The starting design is a 93-residue minibinder set against RNA 2',3'-cyclic phosphodiesterase from Rhodobacterales. A loop and the first helix of the binder lie along a target surface rich in arginine and phenylalanine, while two binder strands make contacts on either side. Structures and outcomes alike are computed, so every effect on binding, however believable, is a prediction.

Target sequence: MRLFLALQLPEAAQGELDRVMGDLGAGRLMLPETYHITLSFLGDQTEAAAEAVHEEMEGLAFDPFPLALESFGTFGDSPFVLWAGVGESAALTALQRQVAGAVRRAGVETERRRFRPHVTAARFRKRMGPDEAMALDLFLARNAAFRGTPFMVDHVAFVQSTRLSDRAVHEVLARYPDGDEADGD

Starting binder sequence: GIRKITFNFNNEDVEFEEVDDLIADAMEDRGYEVEVVEQNVGKGIGYFKDGDKYVAFRYVEKDDDDFTLIELYYLDKEFDSKEEAIEIAKSLR

The two are predicted to dock like this:
């Protein structure tokens, strides 16, 4: 099971980012329903490990806080990824530490590189020609001051990613804290 | 035997969630189509396609202050199916 713990973007933020990404004339755009900020990527785990992570995450508690997307960046020299940045947030950093702690308590290794919150918005699998490279440069220049509409963070999603043909399909296995009202005792 | 390819990346370009794409991008420059089929922290397994044949590999990451080395190890042997290459890649762990 390919698993991660993330903040999903609400529909309004998905739509806002998708409209901005419509100006990019290069690469393969991510589907708006897959936009997320990864707090902890687990990689490929067994069902037993997933259950252990779920049990630790059931204890998650935090005060809801606002977050906004901010600017754009790339990974790689070519590059291979274009991402939307995330405005600085002490609450987000603290939440990520809680989530990584829960994952470690479940016996799953975590990434040691520093937390760099971002939303992957496009991917580049082929070497770009001059026209695509120019389109990317123009996009980055035009959107250097991009600031998304703030949205509230009130839960973390436990997500399974399944590769289907040429795209990832995301299934939410659970949300934390449990957003449903108690049905009984 | 076992052969090795080494990639050197700036740490700013390396994210665990994106390592499969990073490897695929780097291998495309060599003319290979790649799939990472299992990932864990600092390691994984996969195959790359060479014509109609498949080659099994594993990779490991080695960090330092500014750079991540990705060492990709593969058998000098080709397989007819990706399922066979995946099974062999699991034995390389």
């Amino acid at each position: 099971m390919r698993l991660f713990l993330a903040l999903q973007l609400p529909e309004a933020a998905q739509g806002e980012l998708d409209r901005v990404m419509g100006d990019l004339g290069a690469g393969r755009l991510m589907l708006p329903e897959t936009y997320h900020i990864t707090l902890s990527f687990l990689g490929d785990q067994t069902e037993a490990a997933a259950e252990a992570v779920h049990e630790e995450m059931e204890g998650l508690a935090f005060d809801p806080f606002p977050l906004a997307l901010e600017s754009f960046g790339t990974f790689g020299d070519s590059p291979f990824v274009l991402w939307a940045g995330v405005g600085e947030s002490a609450a987000l950093t603290a939440l990520q530490r809680q989530v990584a702690g829960a994952v470690r308590r479940a016996g799953v290794e975590t990434e040691r590189r520093r937390f760099r919150p971002h939303v992957t918005a496009a991917r580049f699998r082929k070497r770009m020609g001059p026209d695509e490279a120019m389109a990317l440069d123009l996009f980055l220049a035009r959107n250097a001051a991009f600031r998304g509409t703030p949205f509230m963070v009130d839960h973390v999603a436990f997500v399974q990613s399944t590769r289907l043909s040429d795209r990832a399909v995301h299934e939410v296995l659970a949300r934390y804290p449990d957003g449903d009202e108690a049905d009984g005792d | 035997g076992i052969r090795k390819i080494t990639f050197n990346f700036n740490n700013e370009d390396v994210e665990f969630e994106e390592v499969d794409d990073l490897i695929a991008d780097a291998m495309e420059d060599r003319g290979y189509e790649v799939e990472v089929v299992e990932q864990n922290v600092g390691k994984g397994i996969g195959y790359f396609k060479d014509g109609d044949k498949y080659v099994a590999f594993r990779y490991v990451e080695k960090d330092d202050d500014d750079f991540t080395l990705i060492e990709l190890y593969y058998l000098d042997k080709e397989f007819d199916s990706k399922e066979e290459a995946i099974e062999i890649a699991k034995s390389l762990r």

Each round applies several swaps to the template, the best binder so far, and compares the result with it. Swaps always refer to binder residues.

The first round tries E17D+D21N in the first helix. Glu17 hydrogen-bonds to target His36 and Thr38, and Asp21 forms salt bridges with target Arg123 and Arg125. The modelled interface deteriorates sharply. The shorter Asp17 no longer reaches His36, and neutral Asn21 only grazes Arg123. Lost reach and lost charge probably both matter.

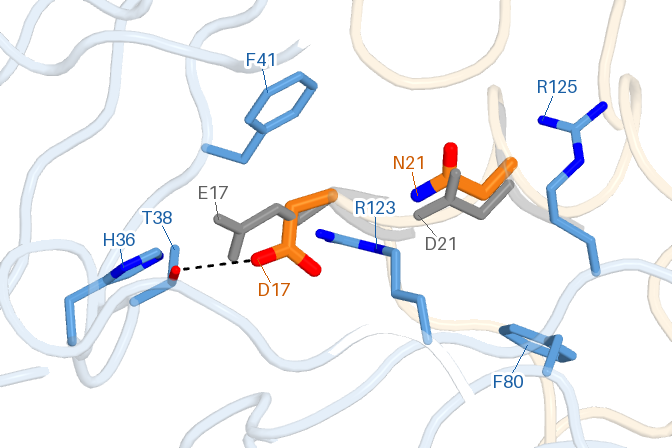
E17D+D21N near target His36, Thr38, Arg123 and Arg125, with old side chains gray, new ones orange and target residues blue. Here and below, any dashes link polar atoms that lie close in one sampled model; the text goes by what most predictions agree on, which may be fewer bonds.

Next comes E12A+E61L. Loop residue Glu12 binds target Arg116 through its backbone, while strand residue Glu61 pairs with target Arg113. Here the modelled interface deteriorates greatly. Ala12 keeps the backbone bond, but Leu61 cannot form a salt bridge. Removing acids beside these arginines is a plausible cause.

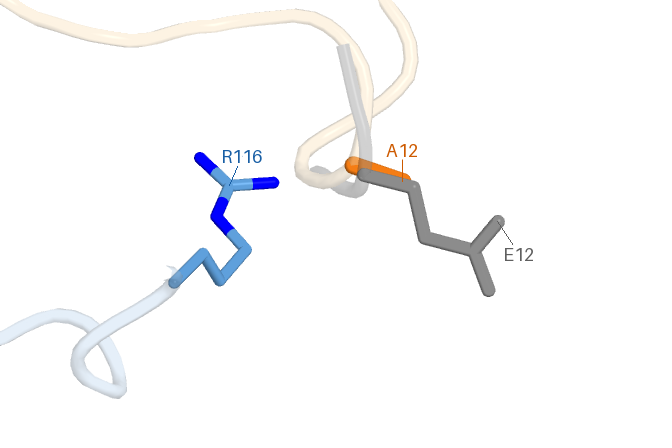
E12A beside target Arg116.

In N11S+F16M, the outgoing Asn11 makes a loop backbone bond to target Arg116, and Phe16, in the helix, rests against target Phe41, Leu42 and Glu111. The modelled interface improves, and this variant becomes the template. Ser11 preserves the bond, and Met16 stays against Phe41. Binder Glu18 gains contact with target Val81, and binder Asp20 pairs with target Arg125. Flexible methionine may let the helix settle better, though neither swap is tested alone.

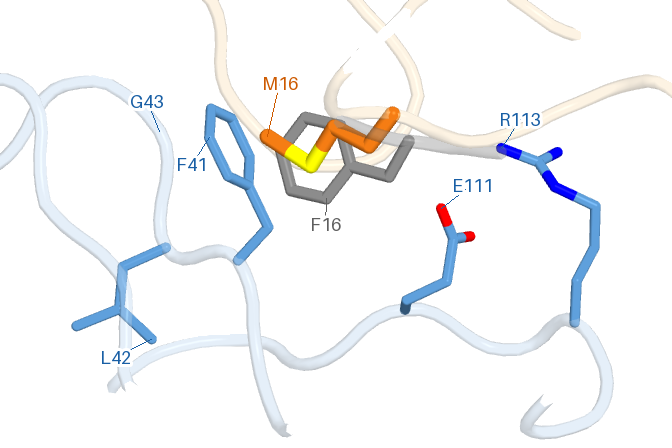
F16M among target Phe41, Leu42 and Glu111.

The following round, S11Q+L22Y+D63G, alters Ser11 with its bond to target Arg116, helical Leu22 against target Phe80, and strand residue Asp63, which pairs with target Arg113. A large deterioration of the modelled interface follows. Tyr22 still meets Phe80, but Gln11 trades its bond for contact with Arg113, and Gly63 loses touch with the target. The missing polar links may explain the decline.

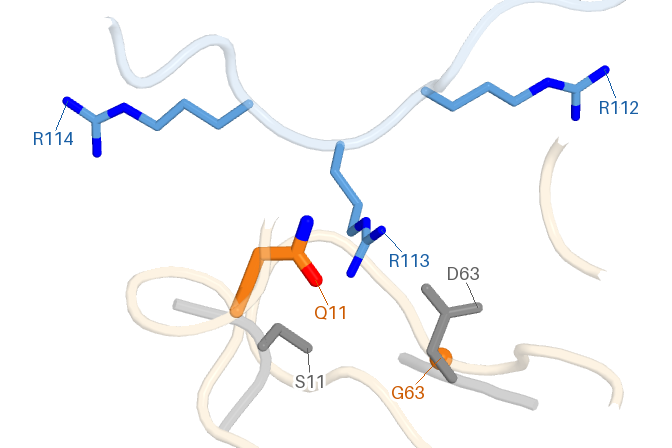
S11Q+D63G near target Arg112, Arg113 and Arg114.

E15I+D21E+D64K changes loop residue Glu15, which touches target Phe75 and His118 and pairs with Arg116, and Asp21, the partner of target Arg123 and Arg125. Asp64, in a strand, has no lasting contact. With these swaps the modelled interface improves, and all are carried into the template. Ile15 lies against Phe75 and Arg116, Glu21 reaches target Arg28, and Lys64 stays clear. Binder Glu18 now pairs with Arg123. A nonpolar neighbor for the aromatic ring and a longer acid could each contribute.

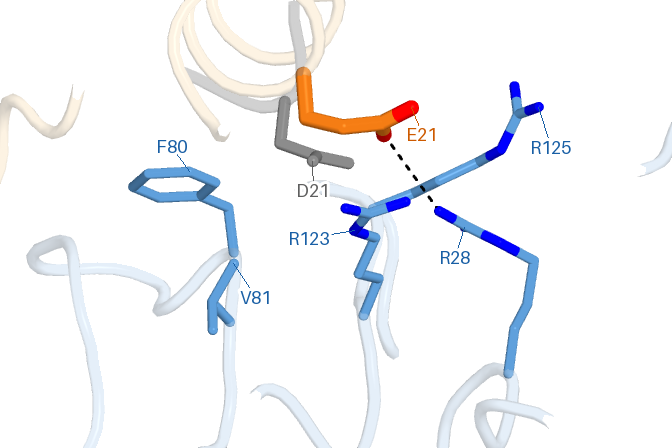
D21E among target Arg28, Phe80, Arg123 and Arg125.

With E12I+E28I+E61D, the residues replaced are Glu12, bonded to target Arg116, helical Glu28, which brushes target Arg125, Lys126 and Arg127, and Glu61, paired with target Arg113. The modelled interface deteriorates steeply. Yet Ile12 keeps the backbone bond and Asp61 the salt bridge, so the direct contacts explain little. Weaker overall attraction to the basic surface is one possibility.

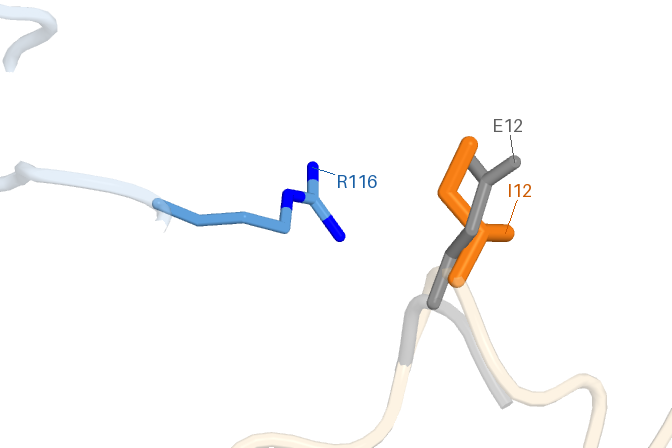
E12I next to target Arg116.

D13E+D63N is chemically conservative. Loop residue Asp13 nestles against target Phe75 and Gly76, hydrogen-bonding to the glycine's backbone, and Asp63 pairs with target Arg113. The result is a much deteriorated modelled interface. Glu13 loses those contacts but remains near the like charge of target Asp77, while Asn63 offers only a hydrogen bond. Precise length at 13 and charge at 63 may both count.

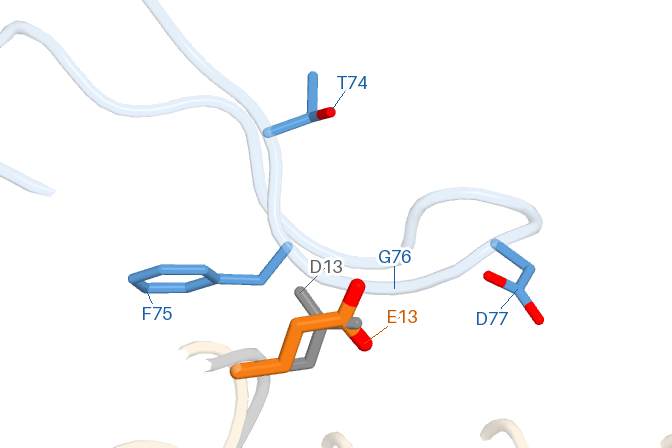
D13E alongside target Phe75, Gly76 and Asp77.

The next round is M16P+Q39D. Met16 touches target Phe41, and strand residue Gln39 hydrogen-bonds to target Arg2 and, backbone to backbone, to Asp44. The modelled interface is essentially unchanged, so the template stays. Pro16 still meets Phe41 but loses a backbone bond to target Glu111. Asp39 pairs with target Arg2 and Arg163 while sitting near the negative Asp44. Gains and costs may cancel.

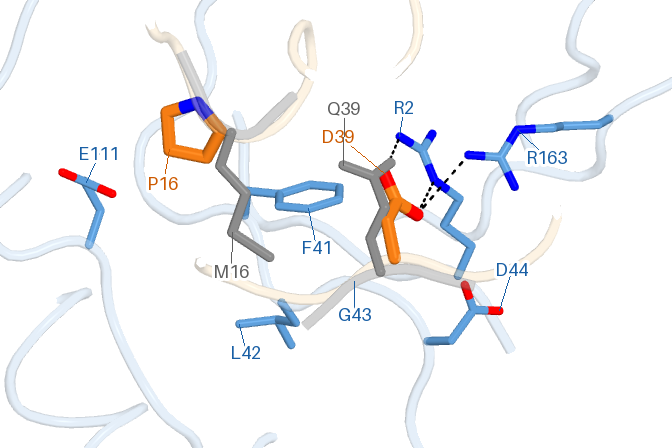
M16P+Q39D near target Arg2, Phe41, Asp44, Glu111 and Arg163.

N40G+G42Y+F67P replaces strand residue Asn40, which bonds to the backbone of target Asp44, along with loop Gly42 and strand Phe67, neither in regular contact. The modelled interface deteriorates badly. Gly40 lets go, although Tyr42 reaches target Glu111 and Arg112, and Pro67 meets Arg113. Glycine and proline tend to destabilize strands, which might outweigh the new contacts.

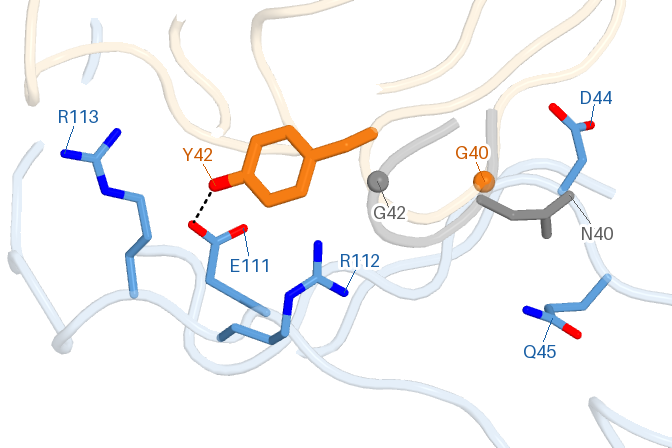
N40G+G42Y near target Asp44, Glu111 and Arg112.

M16Q+E28K+D63Y revisits Met16 against target Phe41, Glu28 at the fringe of the interface, and Asp63 opposite target Arg113. This time the modelled interface deteriorates, though less dramatically. Gln16 keeps the Phe41 contact, Lys28 bonds to the backbone of target Arg125, and Tyr63 leans on target Arg112 and Arg113 without a salt bridge. The shift toward positive charge probably suits this surface poorly.

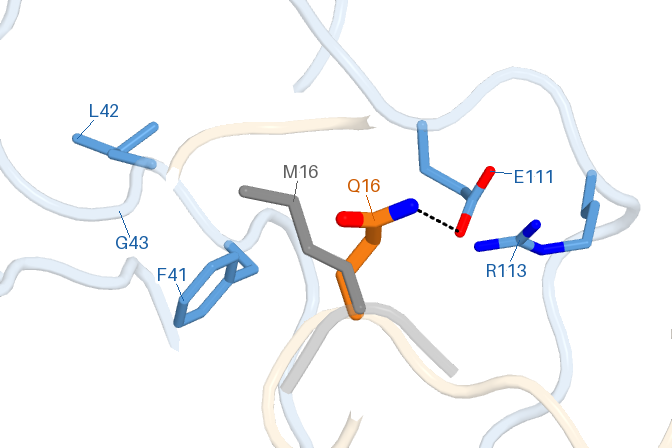
M16Q beside target Phe41 and Glu111.

E12A+E17V+E18F removes Glu12 from beside target Arg116, Glu17 from its bonds to target His36 and Thr38, and helical Glu18 from its links to target Thr120 and Arg123. The modelled interface deteriorates severely, and the binder shifts position. Val17 now faces target Phe75, Phe80 and Val81, Phe18 faces Phe41, and Ala12 hardly makes contact. The helix glutamates seem to fix the orientation in a way nonpolar groups cannot.

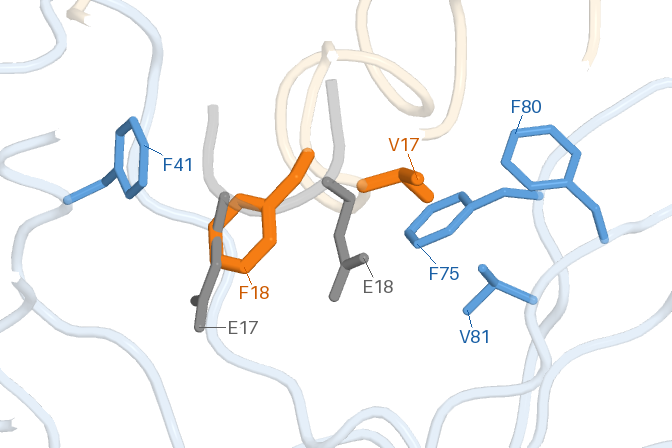
E17V+E18F near target Phe41, Phe75, Phe80 and Val81, with the old binder overlaid on the new pose.

In E12R+E18K+E28P, the glutamates at stake lie by target Arg116, Arg123 and Lys126, respectively. The modelled interface deteriorates so far that no placement of the binder can be trusted, leaving the new contacts unknown. Repulsion from the target's arginines and a proline within the helix are both plausible causes.

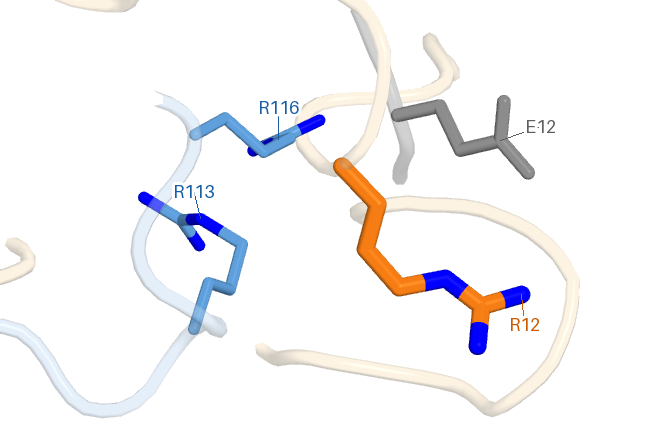
E12R near target Arg113 and Arg116, with the variant superimposed on the template's pose.

I15Q+V41K concerns two loops, where Ile15 touches target Phe75 and Arg116, and Val41 touches target Glu109 and Thr110. For this pair, the modelled interface deteriorates substantially. Of those partners, Gln15 retains only Phe75 and Lys41 only Glu109, with no salt bridge. Compact, branched side chains may fit these spots more snugly.

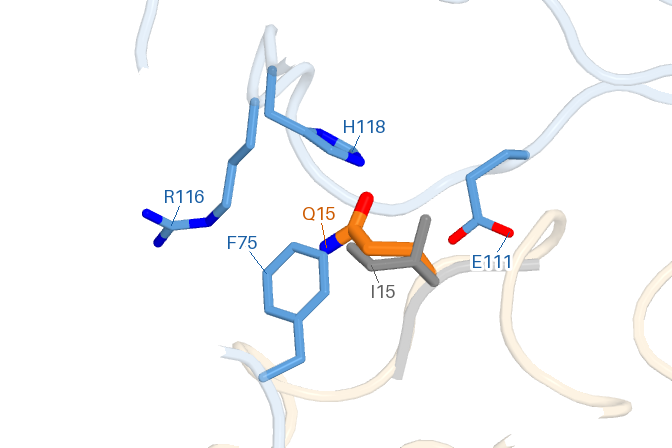
I15Q among target Phe75, Arg116 and His118.

E35V+Q39N+V41A acts on strand residue Glu35, which skims target Arg163, on Gln39, bonded to target Arg2 and Asp44, and again on Val41. The modelled interface deteriorates. Val35 remains peripheral, Asn39 keeps the backbone pairing but loses Arg2, and Ala41 loses target Thr110. Smaller neutral side chains appear to leave these partners unserved.

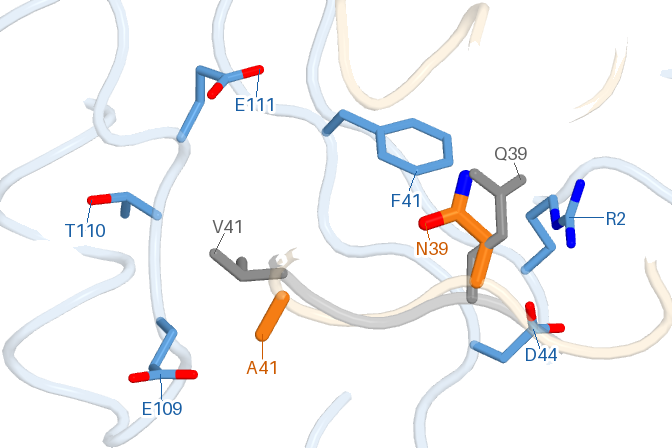
Q39N+V41A near target Arg2, Asp44, Glu109 and Thr110.

S11E+D13T alters the loop at Ser11, bonded to target Arg116, and Asp13, bonded to target Gly76. A pronounced deterioration of the modelled interface results. Both new residues merely brush the target, and the hydrogen bonds are gone. The loop's fit apparently matters more than simply having an acid near the arginines.

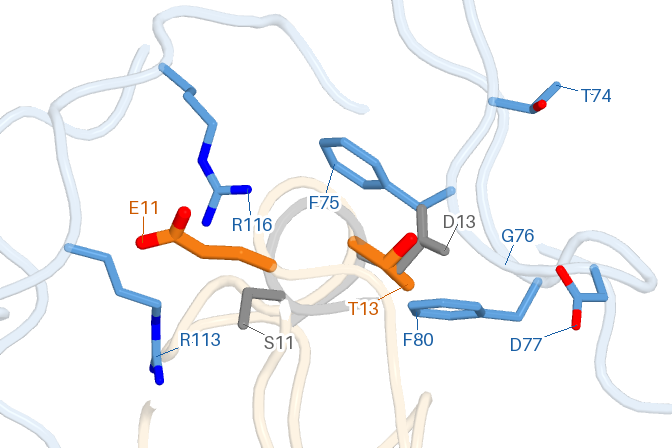
S11E+D13T near target Phe75, Gly76, Arg113 and Arg116.

The best design overall carries N11S+E15I+F16M+D21E+D64K, and its confidently modelled interface is greatly improved over the start.

Final binder sequence: GIRKITFNFNSEDVIMEEVDELIADAMEDRGYEVEVVEQNVGKGIGYFKDGDKYVAFRYVEKDKDDFTLIELYYLDKEFDSKEEAIEIAKSLR

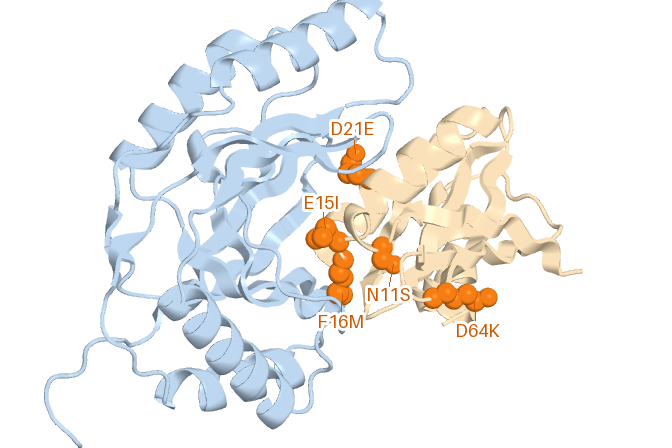
The final complex, with the target pale blue, the binder pale orange and side chains changed from the start as orange spheres.

For this target, the predictions favor an acidic binder with well-placed nonpolar contacts, although the grouped swaps leave individual roles inferred. The binder loop needs a close backbone fit to target Arg113 and Arg116, with a small polar residue at 11, glutamate at 12, aspartate at 13 and isoleucine at 15 against target Phe75. In the helix, the favored residues are methionine at 16 against target Phe41 and glutamates at 17, 18 and 21, serving target His36, Thr38, Thr120, Arg123 and Arg28.

Elsewhere, the models prefer glutamine or aspartate at 39 for target Arg2, Asn40 for target Asp44, valine at 41, and acids at 61 and 63 for target Arg113. They argue against neutralizing or reversing the helix acids, lengthening residue 11 or 13, and placing glycine or proline in the strands.